# Mutations in a minibinder against a DUF3240 domain-containing protein

The target is a DUF3240 domain-containing protein from Methylophilaceae.

Target sequence: MECLLTIFAPPALEEALVDWLLEEERIHGFSTAEIFGHGERESGMTLLEQVAGRQRRVQFLVQTDAAMAADMIRHLREHYAGAGLHYLLTPVIEGGRI

Starting binder: RRVTAPDYEVIDLSKAELDGVEYYRALMRNKNLSGDDPDVTRDQLWVVVYARIDDDGEVVAIVADANGRVIDLTLPVRID

Computed backbone of the complex, before any changes:
């Protein structure tokens, strides 16, 4: 089953995660985006971020299969505990190229 | 080359450029703290070190938090 693994990371972890994803042969590509999270979370936020109510993050989008997604999630838990990562795993109804 | 600091382990090592100057960039984790400990914050556990050897052969290090903000933390960084 095809899945989309979305990872949200603090900016400092971007290069480490990019390096990891580039070395993984089972991943055929991924994209990154700078995003700004909105919400009430003071842990890990600067005073300026707390005042503005947003956090700068890097979003990773990885389209893969369910087995590889599980391996990726396990890797994140094992190597990046406490780093402030979170993820969403969603099914892909249809993917293709035009 | 290796970039090291007491009490930290290197999770990822790369190159970075700050204002036209090249640095080693090391993502480091405090090896004396647990990421599973609810009393440990992310920024106590994780830092990024930018390090280079200057013209006098001395190590210059800049330390940043997970958000990329430079912090006032003195680490005895070595480059081997």
């Amino acid at each position: 089953m095809e899945c989309l693994l979305t990872i949200f990371a603090p900016p400092a972890l971007e290069e480490a995660l990019v390096d990891w994803l580039l070395e993984e042969e089972r991943i055929h590509g991924f994209s990154t985006a700078e995003i700004f999270g909105h919400g009430e979370r003071e842990s890990g936020m600067t005073l300026l971020e707390q005042v503005a109510g947003r956090q700068r993050r890097v979003q990773f989008l990885v389209q893969t299969d369910a087995a590889m997604a599980a391996d990726m999630i396990r890797h994140l838990r094992e190597h990046y505990a406490g780093a402030g990562l979170h993820y969403l795993l969603t099914p892909v109804i249809e993917g293709g190229r035009i | 080359r290796r970039v090291t600091a007491p009490d930290y382990e290197v999770i990822d090592l790369s190159k970075a450029e700050l204002d036209g100057v090249e640095y080693y960039r090391a993502l480091m984790r405090n090896k004396n703290l647990s990421g599973d400990d609810p009393d440990v914050t992310r920024d106590q556990l994780w830092v990024v070190v930018y390090a280079r050897i200057d013209d006098d052969g001395e190590v210059v290090a800049i330390v940043a938090d997970a958000n990329g903000r430079v912090i006032d933390l003195t680490l005895p960084v070595r480059i081997d």

All structures and binding outcomes here are computed predictions, not laboratory measurements.

## R25K + G35A

Binder Arg25 forms a salt bridge with target Glu15 and a hydrogen bond to the Ala12 backbone, while binder Gly35 grazes target Ala81 and Gly82. What does R25K + G35A do?

The candidate is predicted to bind better and becomes the template, the design on which further mutations are made. Lys25 keeps arginine's contacts, Ala35 rests against target Ala81, and binder Trp46 gains a hydrogen bond to that residue's backbone. The added methyl may improve the fit, though neither mutation is tested alone.

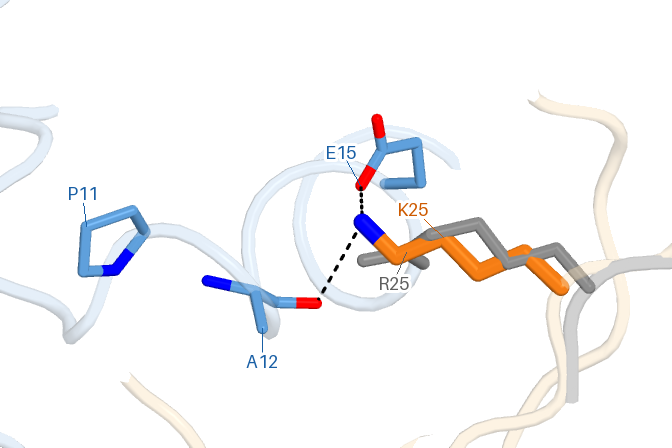
R25K beside target Pro11, Ala12 and Glu15, with the old side chain gray, the new one orange and target residues blue. These views use one predicted model apiece and draw its polar contacts as dashes; the text follows the consensus of the predictions, so the two can differ.

## D65T

Asp65, in a binder loop, only brushes target Ala12. How does D65T fare?

Predicted affinity is much lower, and Asp65 stays. Threonine touches the target just as lightly, so the contacts do not explain the drop. Aspartate may help shape the loop.

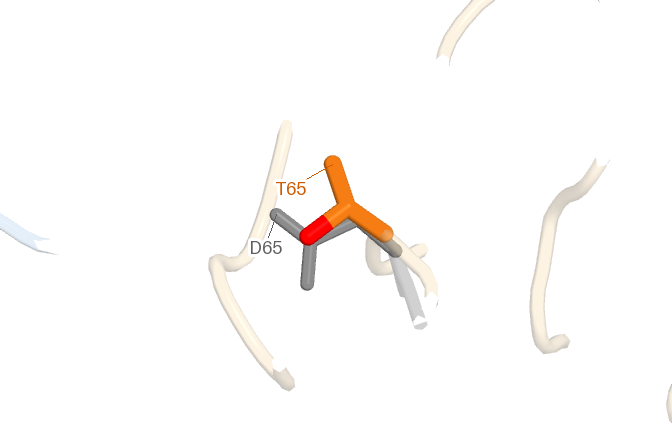
D65T, with no target residue near enough to draw.

## R42H + A66I

Binder Arg42 lies against target Ala83, near the like-charged Arg57. Binder Ala66 touches target Pro10 and shares a backbone hydrogen bond with Ala12. What follows from R42H + A66I?

This pair is predicted to bind far worse and is dropped. His42 contacts target Ser43 instead. Ile66 reaches target Pro10, Leu13 and Ala83, but both it and binder Lys25 lack the hydrogen bonds to target Ala12. Losing arginine, or branching close to the backbone at position 66, could be responsible.

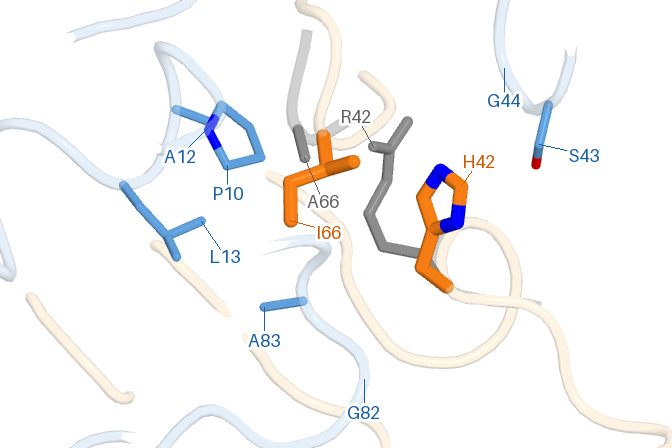
R42H + A66I among target residues including Pro10, Ala12, Leu13, Ser43 and Ala83.

## L45F

Leu45, in a binder loop, rests on target Gly82. What happens when L45F puts a ring there?

Predicted binding weakens sharply, so the template keeps leucine. Phe45 only skims target Ala81, and binder Lys25 loses its hydrogen bond to target Ala12. The rigid ring probably cannot settle against the glycine as leucine does.

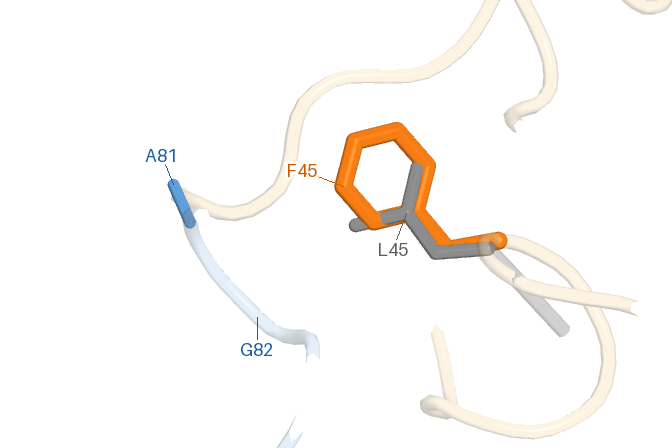
L45F next to target Ala81 and Gly82.

## D12H

Asp12, on a binder strand, touches Ala16 and Asp19 of a target helix. How does D12H compare?

Predicted affinity is higher, and this candidate becomes the template. His12 contacts target Glu15, Ala16 and Asp19, with a hydrogen bond to Asp19. Binder Ser14 gains a hydrogen bond to target Glu15, although Lys25 of the binder loses its packing there and its bond to target Ala12. The likely benefit is that repulsion between two aspartates gives way to a hydrogen bond.

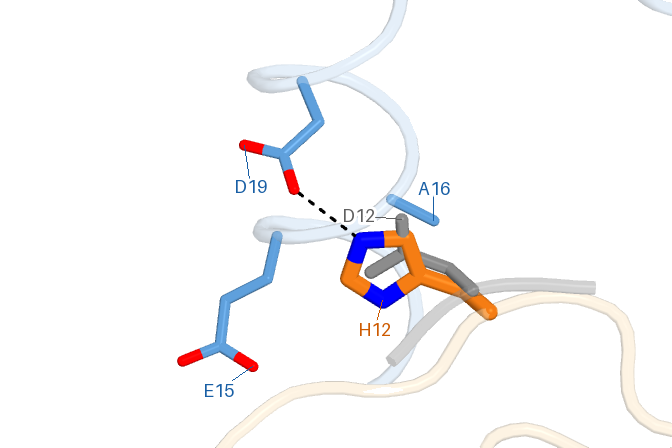
D12H facing target Glu15, Ala16 and Asp19.

## W46Y

The binder's strand residue Trp46 sits against target Tyr80 and Ala83 and hydrogen-bonds to the Ala81 backbone. What is the effect of W46Y?

The candidate is predicted to bind worse, and tryptophan remains. Tyr46 keeps these contacts and adds target Gly82, while binder Ala66 loses its packing against target Pro10. The larger indole may simply fill this site better.

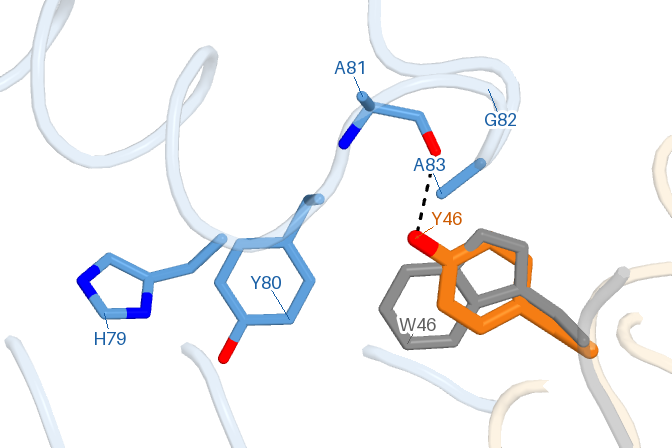
W46Y with the target stretch from His79 to Ala83.

## L45Q + N67L

Binder Leu45 covers target Gly82, and the binder's loop residue Asn67 hydrogen-bonds to target Arg57. Where does L45Q + N67L lead?

It leads to much lower predicted affinity, and neither mutation is kept. Gln45 scarcely reaches target Ala81 and Gly82, Leu67 trades the hydrogen bond for contact with target Thr46, and binder Ala66 no longer rests on target Pro10. Both swaps plausibly mismatch their surroundings, one removing nonpolar packing and the other a polar partner.

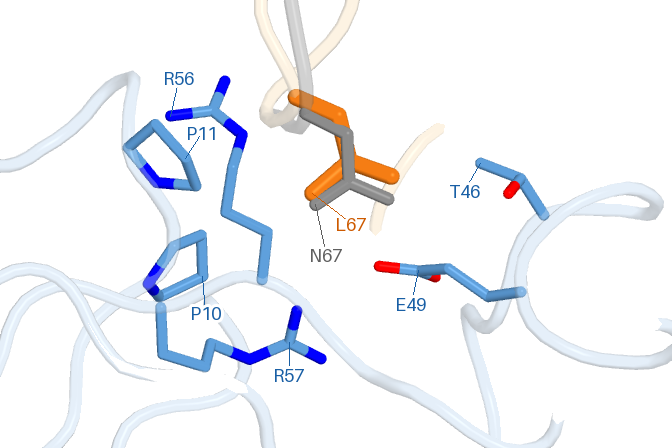
N67L near target residues including Thr46, Glu49 and Arg57.

## H12Y + A66L

Binder His12 lies along target Glu15, Ala16 and Asp19, while binder Ala66 meets target Pro10 and the Ala12 backbone. What comes of H12Y + A66L?

The pair is predicted to bind better, and both mutations enter the template. Tyr12 preserves histidine's contacts. Leu66 spans target Pro10, Ala12, Leu13 and Ala83 and, unlike the earlier isoleucine, retains the backbone hydrogen bond. Binder Arg42 gains a bond to the target's Gly82 backbone, while binder Val48 loses its packing against target Ala12. Fuller coverage of a nonpolar patch may explain the gain, but the two contributions cannot be separated.

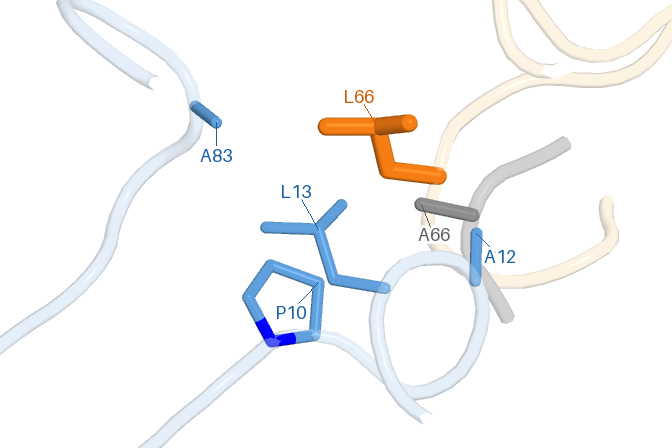
A66L amid target Pro10, Ala12, Leu13 and Ala83.

## R42N + W46F

Binder Arg42 now forms a salt bridge with target Glu42 and hydrogen-bonds to the Gly82 and Ala83 backbone, and binder Trp46 bonds to target Ala81. How does R42N + W46F turn out?

Predicted affinity falls steeply, leaving the template unchanged. Asn42 keeps only the bond to target Gly82. Phe46 still lies against the target loop but has no side-chain donor for Ala81. Binder Leu66 and Asn67 also lose, respectively, contact with target Leu13 and a hydrogen bond to Gly44. The thinner polar network is a likely cause.

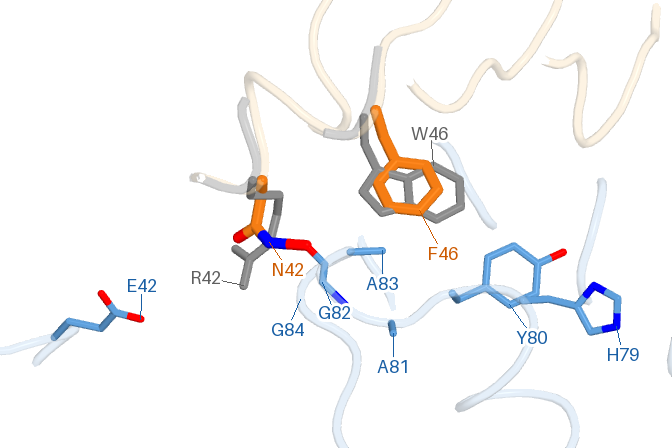
R42N + W46F with target Glu42 and His79 through Gly84.

## Y12Q + R42V

Binder Tyr12 lies against the target helix and hydrogen-bonds to its Asp19, while binder Arg42 links target Glu42, Gly82 and Ala83. What does Y12Q + R42V bring?

This candidate is predicted to bind much worse and is set aside. Gln12 still bonds to target Asp19 and adds bonds to the Glu15 and Ala16 backbone. Val42, however, hardly reaches target Gly82, and binder Leu66 loses target Leu13. The missing arginine contacts seem the likelier cause, though losing the ring may contribute.

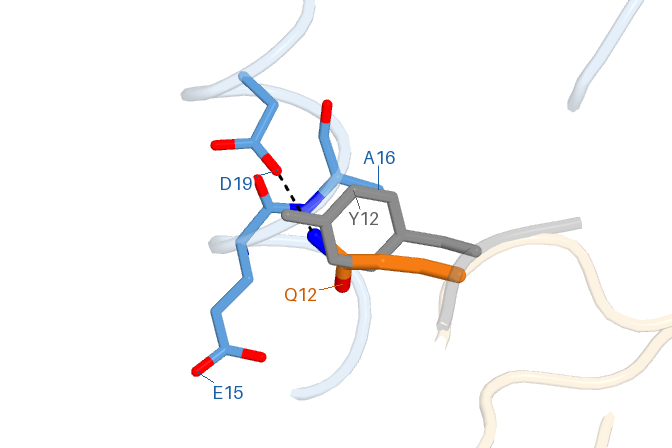
Y12Q alongside target Glu15, Ala16 and Asp19.

## Y12K + S14R

On the same binder strand, Tyr12 and Ser14 hydrogen-bond to target Asp19 and Glu15, respectively. What if Y12K + S14R places positive charges opposite these acids?

Predicted binding is far weaker, and the template stands. Lys12 and Arg14 each form a salt bridge, but position 12 now packs only against target Ala16, and binder Lys25 loses its bridge to target Glu15. Arg14 may merely displace an existing partner, while lysine covers less of the helix than a ring.

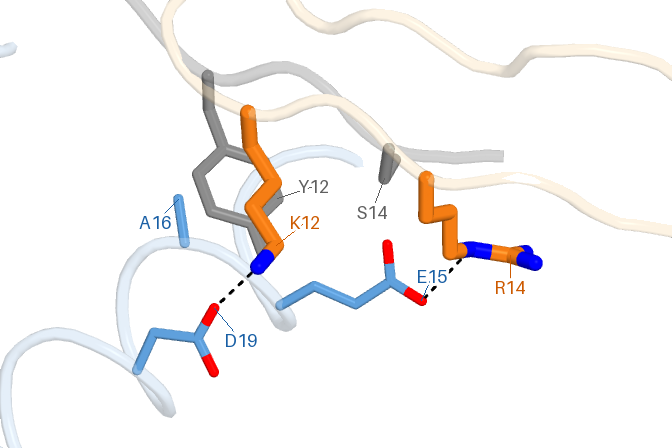
Y12K + S14R opposite target Glu15, Ala16 and Asp19.

## R42M + L45Q

Binder Arg42 makes polar contacts with target Glu42, Gly82 and Ala83, and binder Leu45 leans on that same glycine. How does the design respond to R42M + L45Q?

It is predicted to bind worse, so both mutations are discarded. Met42 keeps the packing against target Ala83 without the salt bridge or hydrogen bonds, and Gln45 makes only glancing contact. Methionine seems to replace just the nonpolar stem of arginine, though either mutation could account for the decline.

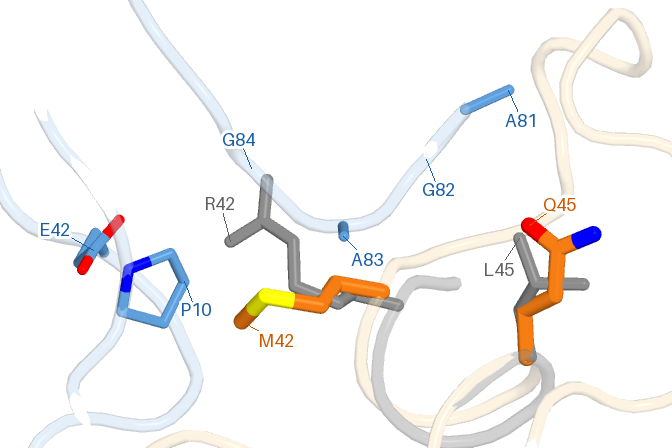
R42M + L45Q with target Pro10, Glu42 and Ala81 through Gly84.

## G57N

Gly57, on a binder strand, has no lasting contact with the target. Does G57N change anything?

Predicted affinity is about the same, and the template retains glycine. Asn57 does not engage the target either, which probably explains the tolerance.

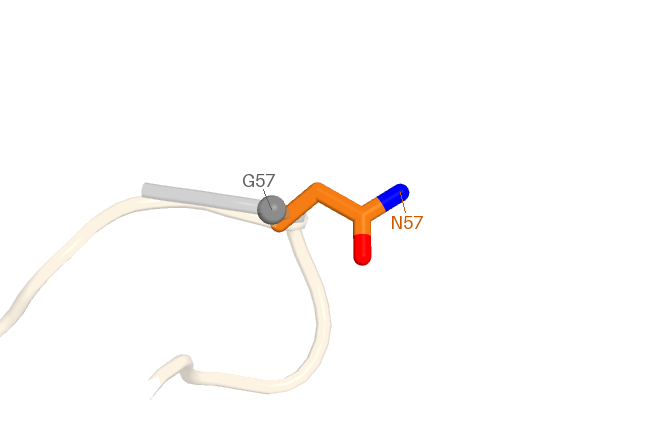
G57N, with no target residue within drawing distance.

## L45N + N67E

Binder Leu45 contacts target Gly82, while binder Asn67 hydrogen-bonds to target Arg57 and the Gly44 backbone. What results from L45N + N67E?

Predicted affinity is lower, and the pair is not carried forward. Asn45 has no stable target contact. Glu67 forms a salt bridge with target Arg57 and touches Thr46, but leaves Gly44 and approaches the target's negative Glu49. That repulsion and the lost contacts may outweigh the new bridge.

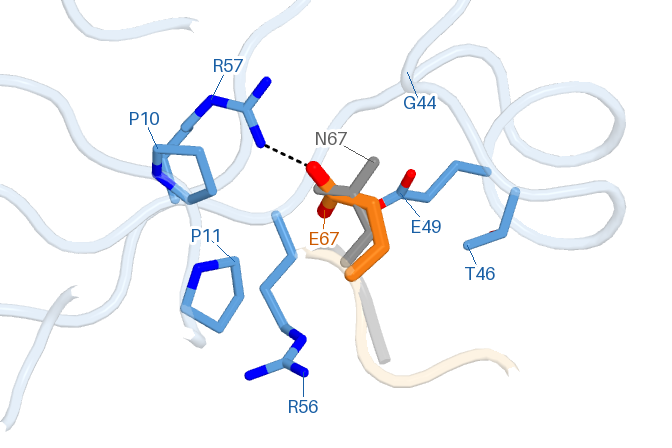
N67E near target residues including Gly44, Thr46, Glu49 and Arg57.

## S14H

Binder Ser14 shares a hydrogen bond with target Glu15. How does S14H perform?

The candidate is predicted to bind far worse, so serine stays. His14 makes no persistent target contact, and binder Arg42 loses its bond to target Gly82. Together with the Arg14 candidate, this suggests that the position suits a small polar side chain.

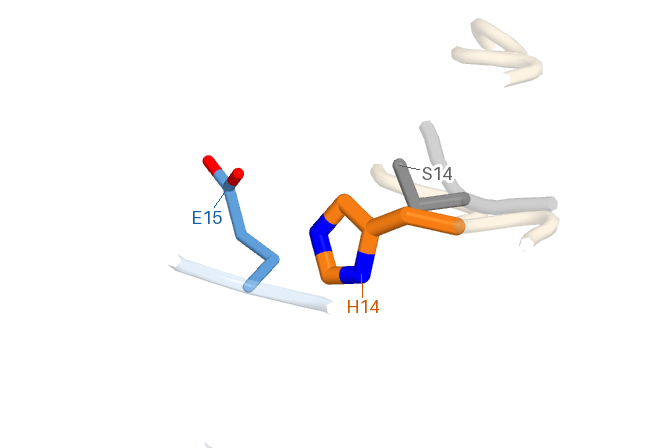
S14H beside target Glu15.

## L27F + D65N

The binder's strand residue Leu27 meets target Leu13, and binder Asp65 now lightly touches target Gly44. What happens with L27F + D65N?

Predicted affinity is far lower, and neither mutation is adopted. Phe27 contacts target Ala12 and Leu13, while Asn65 has no steady partner on the target. Binder Leu66 and Asn67 lose their hydrogen bonds to target Ala12 and Arg57, respectively. As with D65T, aspartate may be needed to shape the loop, although the bulkier ring could also disturb it.

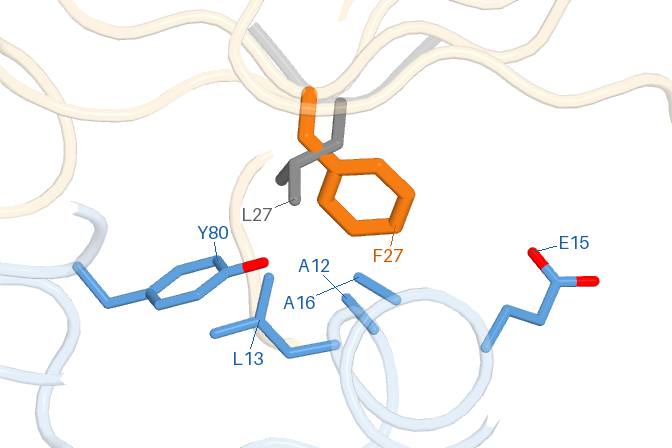
L27F among target Ala12, Leu13, Glu15, Ala16 and Tyr80.

## The resulting design

The best candidate carries D12Y + R25K + G35A + A66L relative to the start. It is predicted to bind far better than the starting binder, and its interface is modelled with confidence.

Final sequence: RRVTAPDYEVIYLSKAELDGVEYYKALMRNKNLSADDPDVTRDQLWVVVYARIDDDGEVVAIVADLNGRVIDLTLPVRID

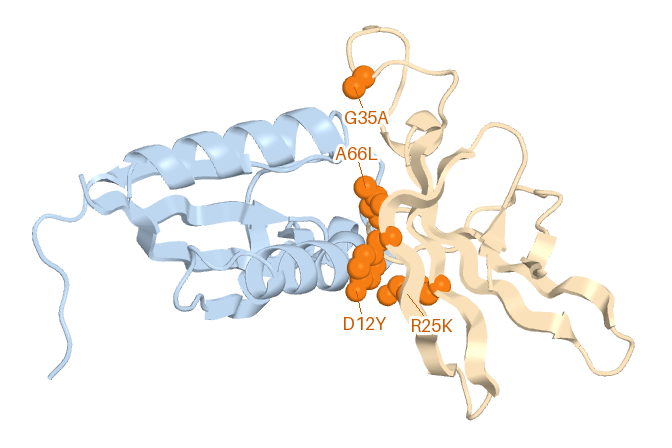
The whole final complex, with the target pale blue, the binder pale orange and side chains that differ from the start as orange spheres.

## What does this target want from a binder?

Along the target's acidic helix, the predictions favor a hydrogen-bonding ring at binder position 12, facing target Asp19, with the binder's small Ser14 and positive Lys25 sharing target Glu15. The neighboring nonpolar patch suits leucine at binder positions 27 and 66, with the backbone bond to target Ala12 intact.

Against the target loop from Tyr80 to Ala83, they favor nonpolar packing by binder Ile11, Ala35 and Leu45, plus Trp46 and Arg42, which both pack and donate hydrogen bonds to the target backbone. Binder Arg42 also pairs with target Glu42, and the binder's neutral, polar Asn67 links target Gly44 and Arg57.

The predictions argue against an acid at binder position 12, bulk at 14, a smaller ring at 46, and replacing Leu45 or the seemingly idle Asp65. Candidates that replace binder Arg42 or Asn67 also have lower predicted affinity, though each carries a second mutation. Here, a new salt bridge does not appear to compensate for disrupting contacts already in place.